# Substitutions in a nanobody against an Actinomycetes phospholipase

The starting design is a 117-residue nanobody that sits across several strands and neighbouring loops of its target, a phospholipase from Actinomycetes. All structures and binding outcomes here come from prediction, not measurement.

Target sequence: MTEHHHHYGTSEPGSVILELGEGIGALVLDAPPDLAGQEIEISPSEGGPRTHSMVRERHTGVRTVYAAVYPVLAAGDYVVWRQDGSQAGQVTIRGGQASRFRWPEVTPAGLA

Starting nanobody: QVQLVESGGGLVQAGDSLRLSCAASGRPLRFLMVGWFRQAPGKERERVASIIPQFDVADYADSVKGRFTISRDNAKRTLYLQMNTLKPEDTAVYYCAAIRSATNTYWGQGTQVTVSS

Here is the predicted structure of the unmutated complex.
């Protein structure tokens, strides 16, 4: 019950990055608590289908945070989307590394 | 090379707890993800719980959230899965995995967990 088919616990199509030879990374998207339970979409900046992960409460030892985790992503640049379809920002995924994106917060006073 | 060895599986009753361990040996590599996967008869292997070591962030499948806890001891190079409130649906072979890339992934041999009602 091992890797006799090539092969990994096998590249799963639902989250599969078929271009695995370009390297894979992961993304931790930190979000405010009011986004808990929401799916956050991201997509390659050069175009391509969106993928999503739900913002969930997570424990990192002694801390509790709210984050969406994308455990396997093809390396490259990604757009992070807001629920209204606008961009929340961009993040670069590097092969063999995890990246972090912090959901932009509303600044209390603009440039006052 | 890295070698992963799971231990701690067995037969338990529904509601019981069980703790799995995964000891790593060989070359000390940095991994993108370390975690536990499981495969029940007739089903595809699924991720149960994982840690992204760079940020020490854990993630869980919905079916185990609140019942299972992944943790690690880096000094001992050991990954743990604490499984509480076990259900018959948790019956599976559990595998430890350490993922560096799509083509550079290390798996343990698997340990059987059987939960009887």
């Amino acid at each position: 019950m091992t890797e006799h088919h090539h092969h990994y616990g096998t590249s799963e199509p639902g989250s599969v990055i078929l271009e695995l030879g370009e390297g894979i990374g992961a993304l931790v998207l930190d979000a405010p608590p009011d986004l808990a339970g929401q799916e956050i979409e991201i997509s390659p900046s050069e175009g391509g289908p969106r993928t999503h992960s739900m913002v969930r409460e997570r424990h990192t030892g002694v801390r509790t945070v709210y984050a969406a985790v994308y455990p396997v992503l093809a390396a490259g640049d990604y757009v992070v989307w807001r629920q209204d379809g606008s961009q929340a920002g961009q993040v670069t995924i590097r092969g063999g590394q995890a990246s972090r994106f912090r959901w932009p917060e509303v600044t209390p006073a603009g440039l006052a | 090379q890295v070698q992963l060895v799971e231990s701690g599986g067995g037969l338990v009753q529904a509601g019981d707890s069980l703790r799995l361990s995964c000891a790593a040996s060989g070359r000390p590599l940095r991994f993108l993800m370390v975690g536990w996967f499981r495969q029940a008869p007739g089903k595809e292997r699924e991720r149960v719980a994982s840690i992204i070591p760079q940020f020490d962030v854990a993630d869980y499948a919905d079916s185990v959230k609140g019942r299972f806890t992944i943790s690690r001891d880096n000094a001992k190079r050991t990954l743990y899965l604490q499984m509480n409130t076990l259900k018959p649906e948790d019956t599976a072979v559990y595998y430890c995995a350490a993922i560096r890339s799509a083509t550079n992934t290390y798996w343990g041999q698997g340990t059987q967990v059987t939960v009887s009602s």

Numbering runs sequentially along each chain, without an antibody scheme.

CDR2 supplies much of the interface. Its Phe55 lies against target Val28, Ala98, Ser99 and Arg100, its Gln54 hydrogen-bonds to the backbone of target Ala98, and its Ile52 and Val57 meet target Ala26 and Val28, respectively. Binder Asp59 forms a salt bridge with target Arg58, and framework Asp62 forms another with target Arg56, which also has the positive charge of binder Lys65 nearby.

Leu32 in CDR1 covers target Ile24, Gly25, Gln97 and Ala98, while Ala102 in CDR3 rests on target Leu20 and Ile24. Each trial modifies the best design so far, called the reference, and is compared with it.

## Trial 1: tyrosine in place of Ser50, isoleucine in place of Ala58

In CDR2, Ser50 has no lasting target contact and Ala58 only grazes target Arg58. Applied to this binder, the pair is predicted to be highly beneficial for binding, and both substitutions carry forward.

Tyr50 packs against target Val69 and Pro71, and Ile58 makes a backbone hydrogen bond to target Arg58. The pose shifts, loosening binder Ile52 from target Ala26 and binder Asp59 from target Val69. An aromatic ring covering a nonpolar patch plausibly helps, though neither substitution is tested alone.

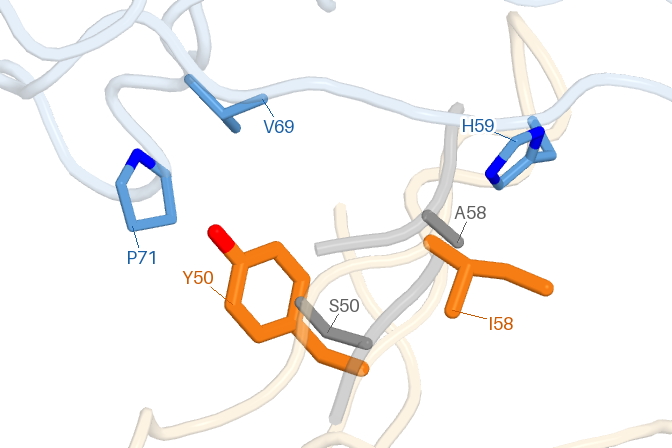
Tyrosine in place of Ser50 and isoleucine in place of Ala58, with old side chains gray, new ones orange, and target His59, Val69 and Pro71 blue. Throughout, dashed lines are the polar contacts of just the one model drawn; the discussion ignores those that don't recur across predictions.

## Trial 2: arginine in place of Met33, tyrosine in place of Ser101

Met33 in CDR1 brushes target Pro71 and Val72, and Ser101 in CDR3 brushes target Ile24. These substitutions sharply weaken predicted binding.

No reliable pose emerges. A charge beside nonpolar residues or a bulky ring against the target loop could each be responsible.

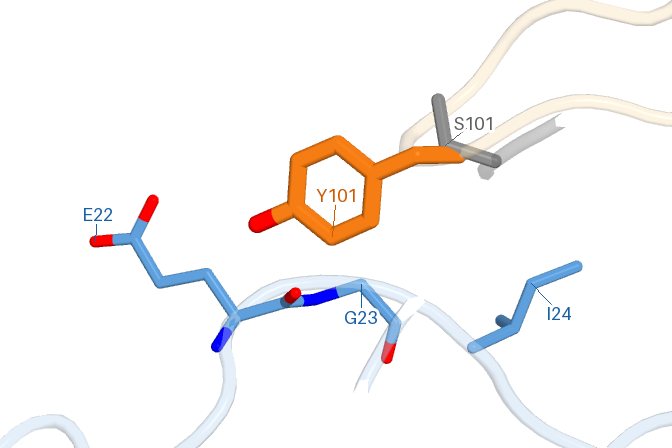
Tyrosine in place of Ser101, near target Glu22, Gly23 and Ile24.

## Trial 3: leucine in place of Phe55, threonine in place of Ala102

Binder Phe55 spans target Val28 and Ala98 through Arg100, while binder Ala102 touches target Ile24. The prediction for the pair: a worse binder.

Leu55 keeps target Val28 and Ala98 but loses Ser99 and Arg100. In the shifted pose, binder Thr102 still meets target Ile24, and binder Ile52 regains target Ala26. Leucine's shorter reach is the likeliest cost.

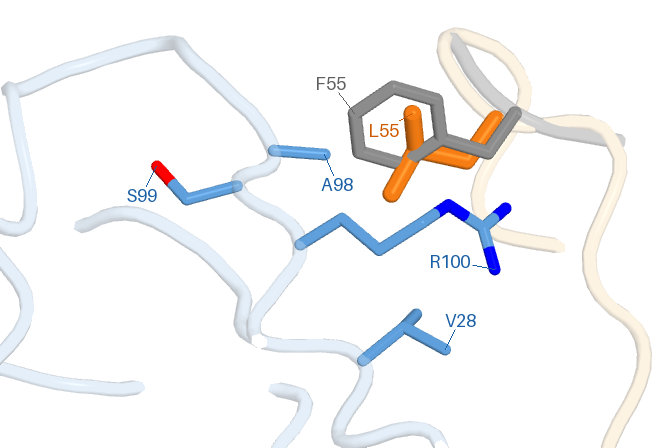
Leucine in place of Phe55, with target Val28, Ala98, Ser99 and Arg100.

## Trial 4: leucine in place of Ile58, tyrosine in place of Arg100

Binder Ile58 has a backbone hydrogen bond to target Arg58, and the binder's own Arg100, in CDR3, skims target Gly96. For this variant, predicted association is strongly disfavored relative to the reference.

Leu58 keeps the hydrogen bond, Tyr100 finds no steady partner, and binder Asp59 packs against target Arg58 as the pose moves. These contacts do not explain so large a loss.

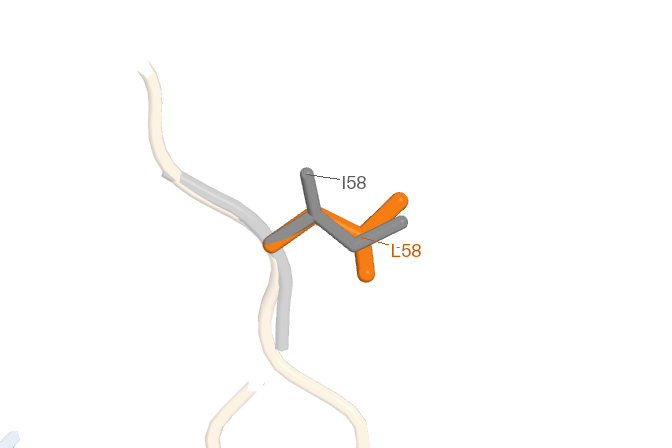
Leucine in place of Ile58, with no target residue close enough to draw.

## Trial 5: leucine in place of Phe55, glycine in place of Ser101

The binder's Phe55 ring covers target Val28 and Ala98 through Arg100, whereas its Ser101 hardly reaches target Ile24. Together, the substitutions are predicted to be very detrimental to binding.

Leu55 again gives up target Ser99 and Arg100, and Gly101 gains no contact. Glycine's flexibility may compound the lost packing in this combination.

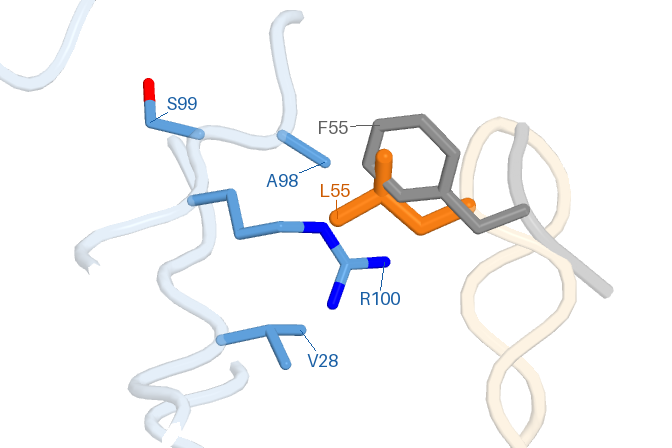
Leucine in place of Phe55, beside target Val28 and Ala98 through Arg100.

## Trial 6: leucine in place of Ile52, glycine in place of Ser101

Binder Ile52 lightly touches target Ala26, Val28, Val69 and Ala98, and binder Ser101 grazes target Ile24. The pair greatly weakens modelled binding.

The variant cannot be placed with confidence. Isoleucine's branching may suit that nonpolar patch or support CDR2, but its effect cannot be separated from the glycine's.

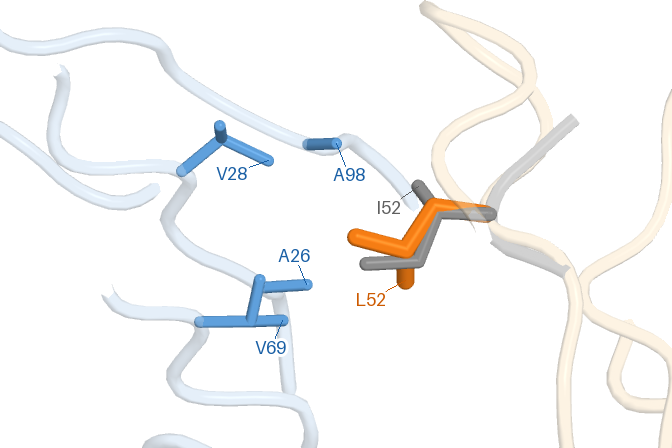
Leucine in place of Ile52, among target Ala26, Val28, Val69 and Ala98.

## Trial 7: leucine in place of Phe55

Only the binder ring lying on target Val28, Ala98, Ser99 and Arg100 changes here. Leucine alone: a worse predicted binder.

Packing against target Ser99 and Arg100 disappears, and a shift that returns binder Ile52 to target Ala26 does not compensate. This isolates a cost at position 55, where a broad, flat ring seems to cover the strand better than a branched side chain.

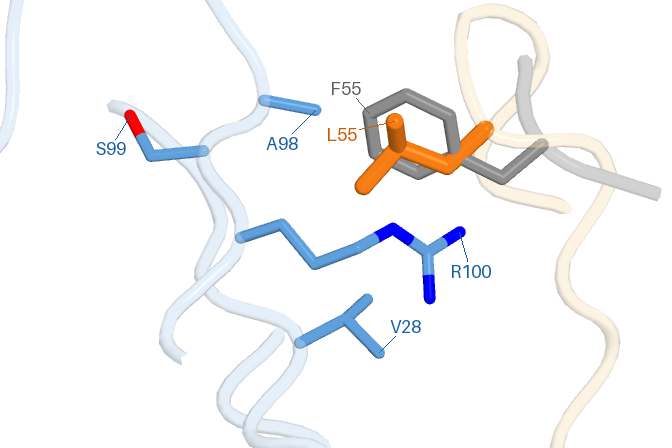
Leucine in place of Phe55, facing target Val28, Ala98, Ser99 and Arg100.

## Trial 8: leucine in place of Tyr50, isoleucine in place of Ser101

Binder Tyr50 rests on target Val69 and Pro71, and binder Ser101 just reaches target Ile24. With both replaced, computed association is heavily disfavored relative to the reference.

There is no dependable pose to inspect. Lost aromatic packing, crowding in CDR3, or both could account for it.

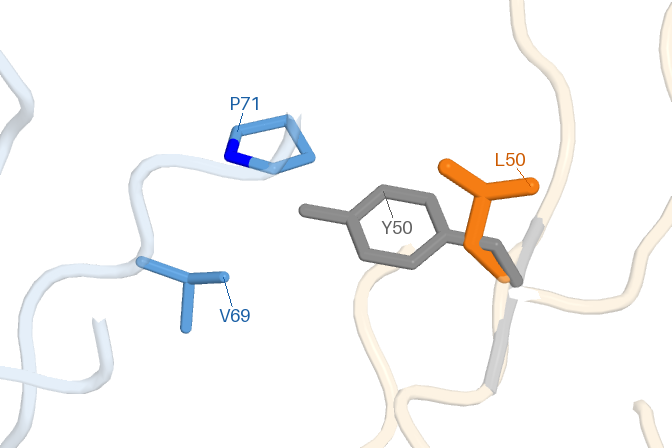
Leucine in place of Tyr50, with target Val69 and Pro71.

## Trial 9: glycine in place of Ser101, threonine in place of Ala102

Both CDR3 residues meet target Ile24, the serine faintly and the alanine more closely. Applied to the reference, this pair is predicted to be beneficial for binding, and both substitutions are kept.

The pose adjusts, Gly101 forms a backbone-to-backbone hydrogen bond with target Ile24, and Thr102 settles against target Gly95. Glycine may permit a backbone shape that threonine's packing stabilizes. Neither makes these contacts when paired with Leu55, which suggests that their value depends on context.

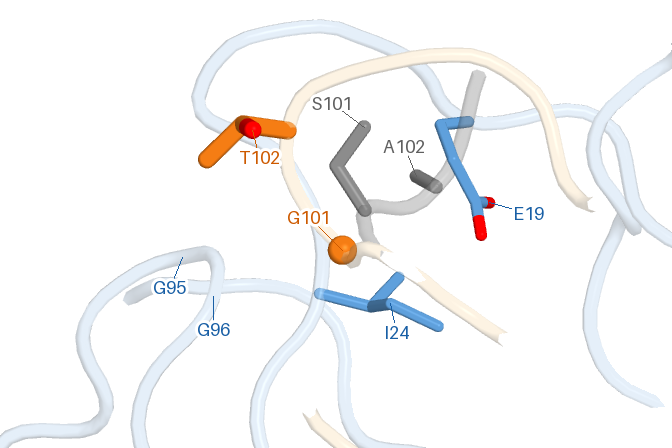
Glycine in place of Ser101 and threonine in place of Ala102, with target Glu19, Ile24, Gly95 and Gly96.

## Trial 10: glycine in place of Leu32

Leu32 in CDR1 now nestles between two target segments, Ile24 through Ala26 and Gly96 through Ala98. Removing its side chain severely weakens predicted binding.

No convincing pose remains. Leucine probably acts as a hydrophobic anchor across the two segments, a space that glycine cannot fill.

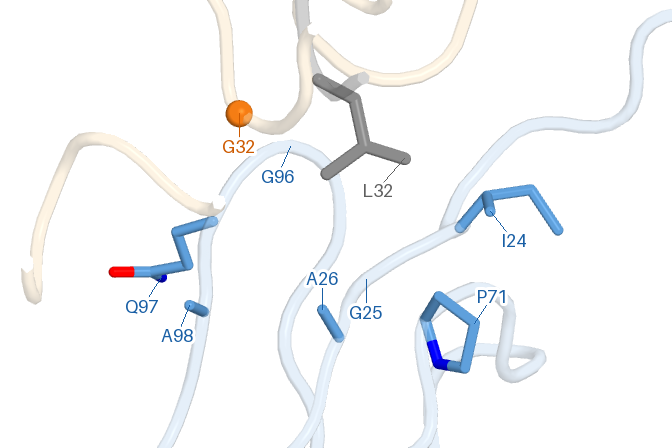
Glycine in place of Leu32, with target Ile24 through Ala26, Pro71, and Gly96 through Ala98.

## Trial 11: tyrosine in place of Ile52, arginine in place of Ile99

Binder Ile52 skims target Ala26, Val28, Val69 and Ala98, while Ile99 in CDR3 has no stable target contact. The computed result: a much worse binder.

Its placement is uncertain. Tyrosine may be too large for the space, or arginine may disturb CDR3.

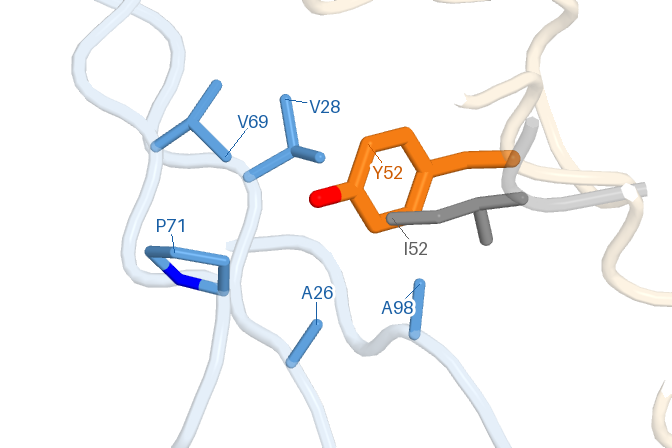
Tyrosine in place of Ile52, near target Ala26, Val28, Val69, Pro71 and Ala98.

## Trial 12: arginine in place of Tyr50, valine in place of Phe55

In CDR2, Tyr50 covers target Val69 and Pro71, and Phe55 covers target Val28 and Ala98 through Arg100. For this variant, association is expected to be strongly disfavored relative to the reference.

No clear pose is found. Putting charge on one nonpolar patch while shrinking the cover on another is the likely problem.

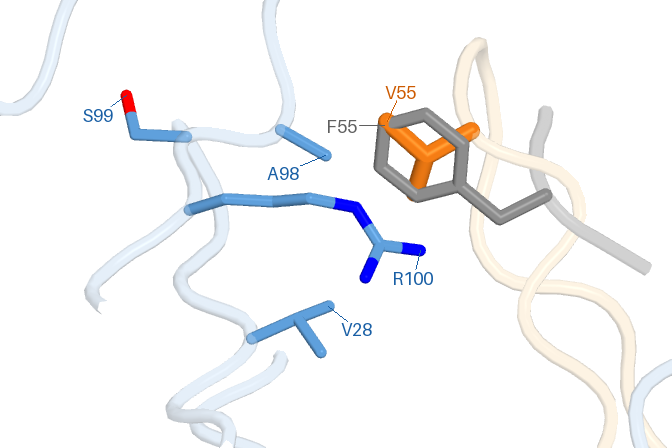
Valine in place of Phe55, with target Val28, Ala98, Ser99 and Arg100.

## Trial 13: aspartate in place of Thr105

Thr105 in CDR3 makes no persistent contact with the target. The substitution is predicted to be beneficial for binding, and it joins the reference.

Asp105 makes no persistent contact either, so direct interactions do not explain the gain. Longer-range electrostatics or an effect on loop shape is possible.

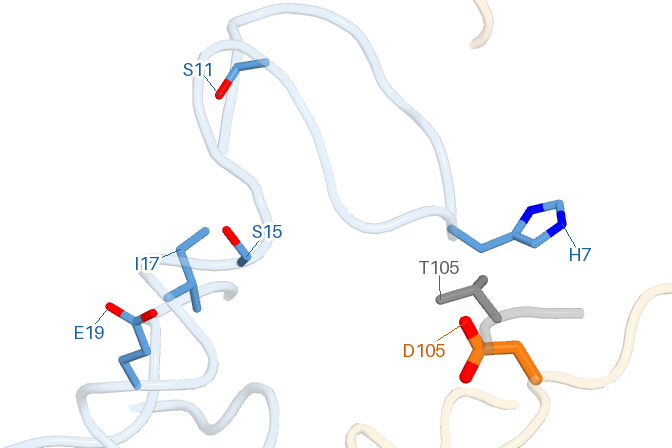
Aspartate in place of Thr105, with target His7, Ser11, Ser15, Ile17 and Glu19.

## Trial 14: glycine in place of Asn104

The neighbouring CDR3 residue, Asn104, also lacks a steady target partner. Glycine has essentially no effect on predicted binding, so the reference keeps asparagine.

The pose shifts, but Gly104 gains no contact, suggesting that the side chain here contributes little.

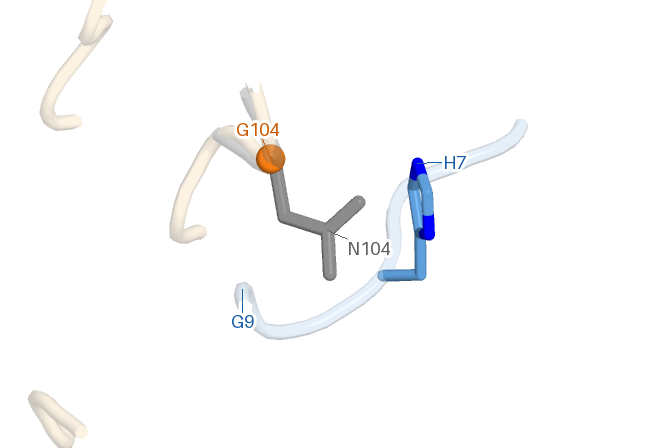
Glycine in place of Asn104, with target His7 and Gly9.

## Trial 15: lysine in place of Tyr50, proline in place of Gly101

Binder Tyr50 lies on target Val69 and Pro71, and binder Gly101 hydrogen-bonds to the backbone of target Ile24. The prediction for these two: a far worse binder.

No trustworthy pose results. Lysine trades the ring for a charge, while proline restricts the backbone and lacks an amide hydrogen, so either could disrupt the interface.

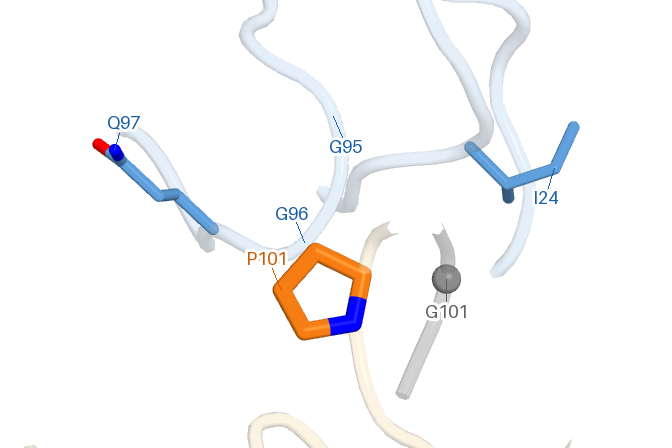
Proline in place of Gly101, near target Ile24, Gly95, Gly96 and Gln97.

## Trial 16: asparagine in place of Tyr50, serine in place of Phe55

The binder's tyrosine contacts target Val69 and Pro71, and its phenylalanine contacts target Val28 and Ala98 through Arg100. With both exchanged, modelled association is greatly disfavored relative to the reference.

The pose is unresolved. Small polar side chains presumably leave both patches uncovered.

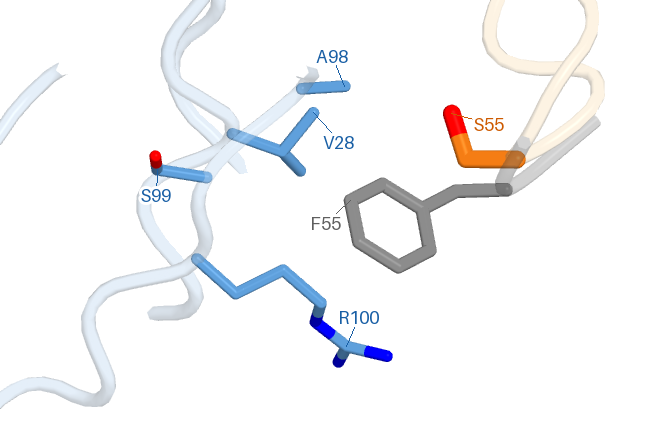
Serine in place of Phe55, beside target Val28, Ala98, Ser99 and Arg100.

## Trial 17: proline in place of Ile52, valine in place of Thr102

Binder Ile52 brushes target Ala26, Val28, Val69 and Ala98, and binder Thr102 rests on target Gly95. Applied together, these substitutions are predicted to be highly detrimental to binding.

No reliable arrangement appears. Proline may distort CDR2, and valine removes threonine's hydroxyl, but their shares of the loss are unknown.

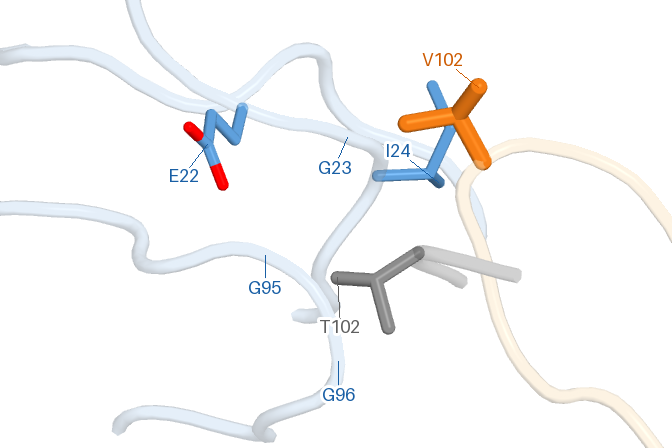
Valine in place of Thr102, with target Glu22 through Ile24, Gly95 and Gly96.

## The resulting design and what the target wants

The best design is the reference from trial 13: QVQLVESGGGLVQAGDSLRLSCAASGRPLRFLMVGWFRQAPGKERERVAYIIPQFDVIDYADSVKGRFTISRDNAKRTLYLQMNTLKPEDTAVYYCAAIRGTTNDYWGQGTQVTVSS

It carries Tyr50, Ile58, Gly101, Thr102 and Asp105, and is predicted to bind far better than the start. Its interface is modelled with confidence and also includes framework Arg47 against target Pro71.

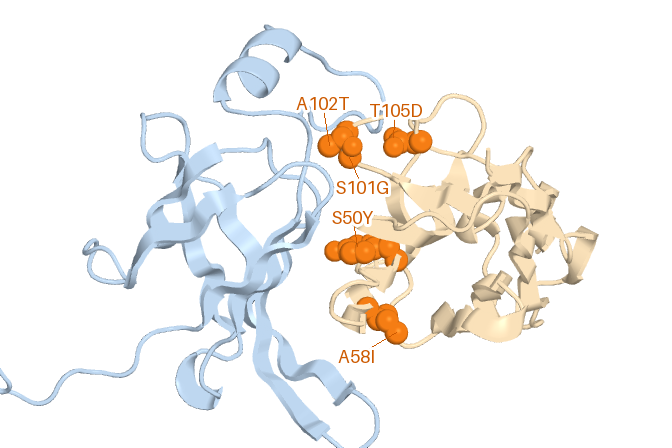
The final complex, with the target pale blue, the binder pale orange and side chains that differ from the start as orange spheres.

The predictions favor three main packing residues on the binder: leucine at 32 between the target's Ile24 and Gln97 segments, tyrosine at 50 over target Val69 and Pro71, and phenylalanine at 55 across target Val28 and Ala98 through Arg100. Single substitutions support Leu32 and Phe55, whereas the evidence for Tyr50 comes from pairs.

Around these, the favored design keeps Asp59 and Asp62 opposite target Arg58 and Arg56, plus hydrogen bonds involving backbone at binder positions 54, 58 and 101. In CDR3, the predictions prefer Gly101 together with Thr102, and aspartate at 105 for reasons the contacts leave open.

They disfavor shrinking binder Leu32 or Phe55. On the less direct evidence of paired substitutions, they also disfavor losing the ring at 50, replacing Ile52, and putting a bulky residue or proline at 101.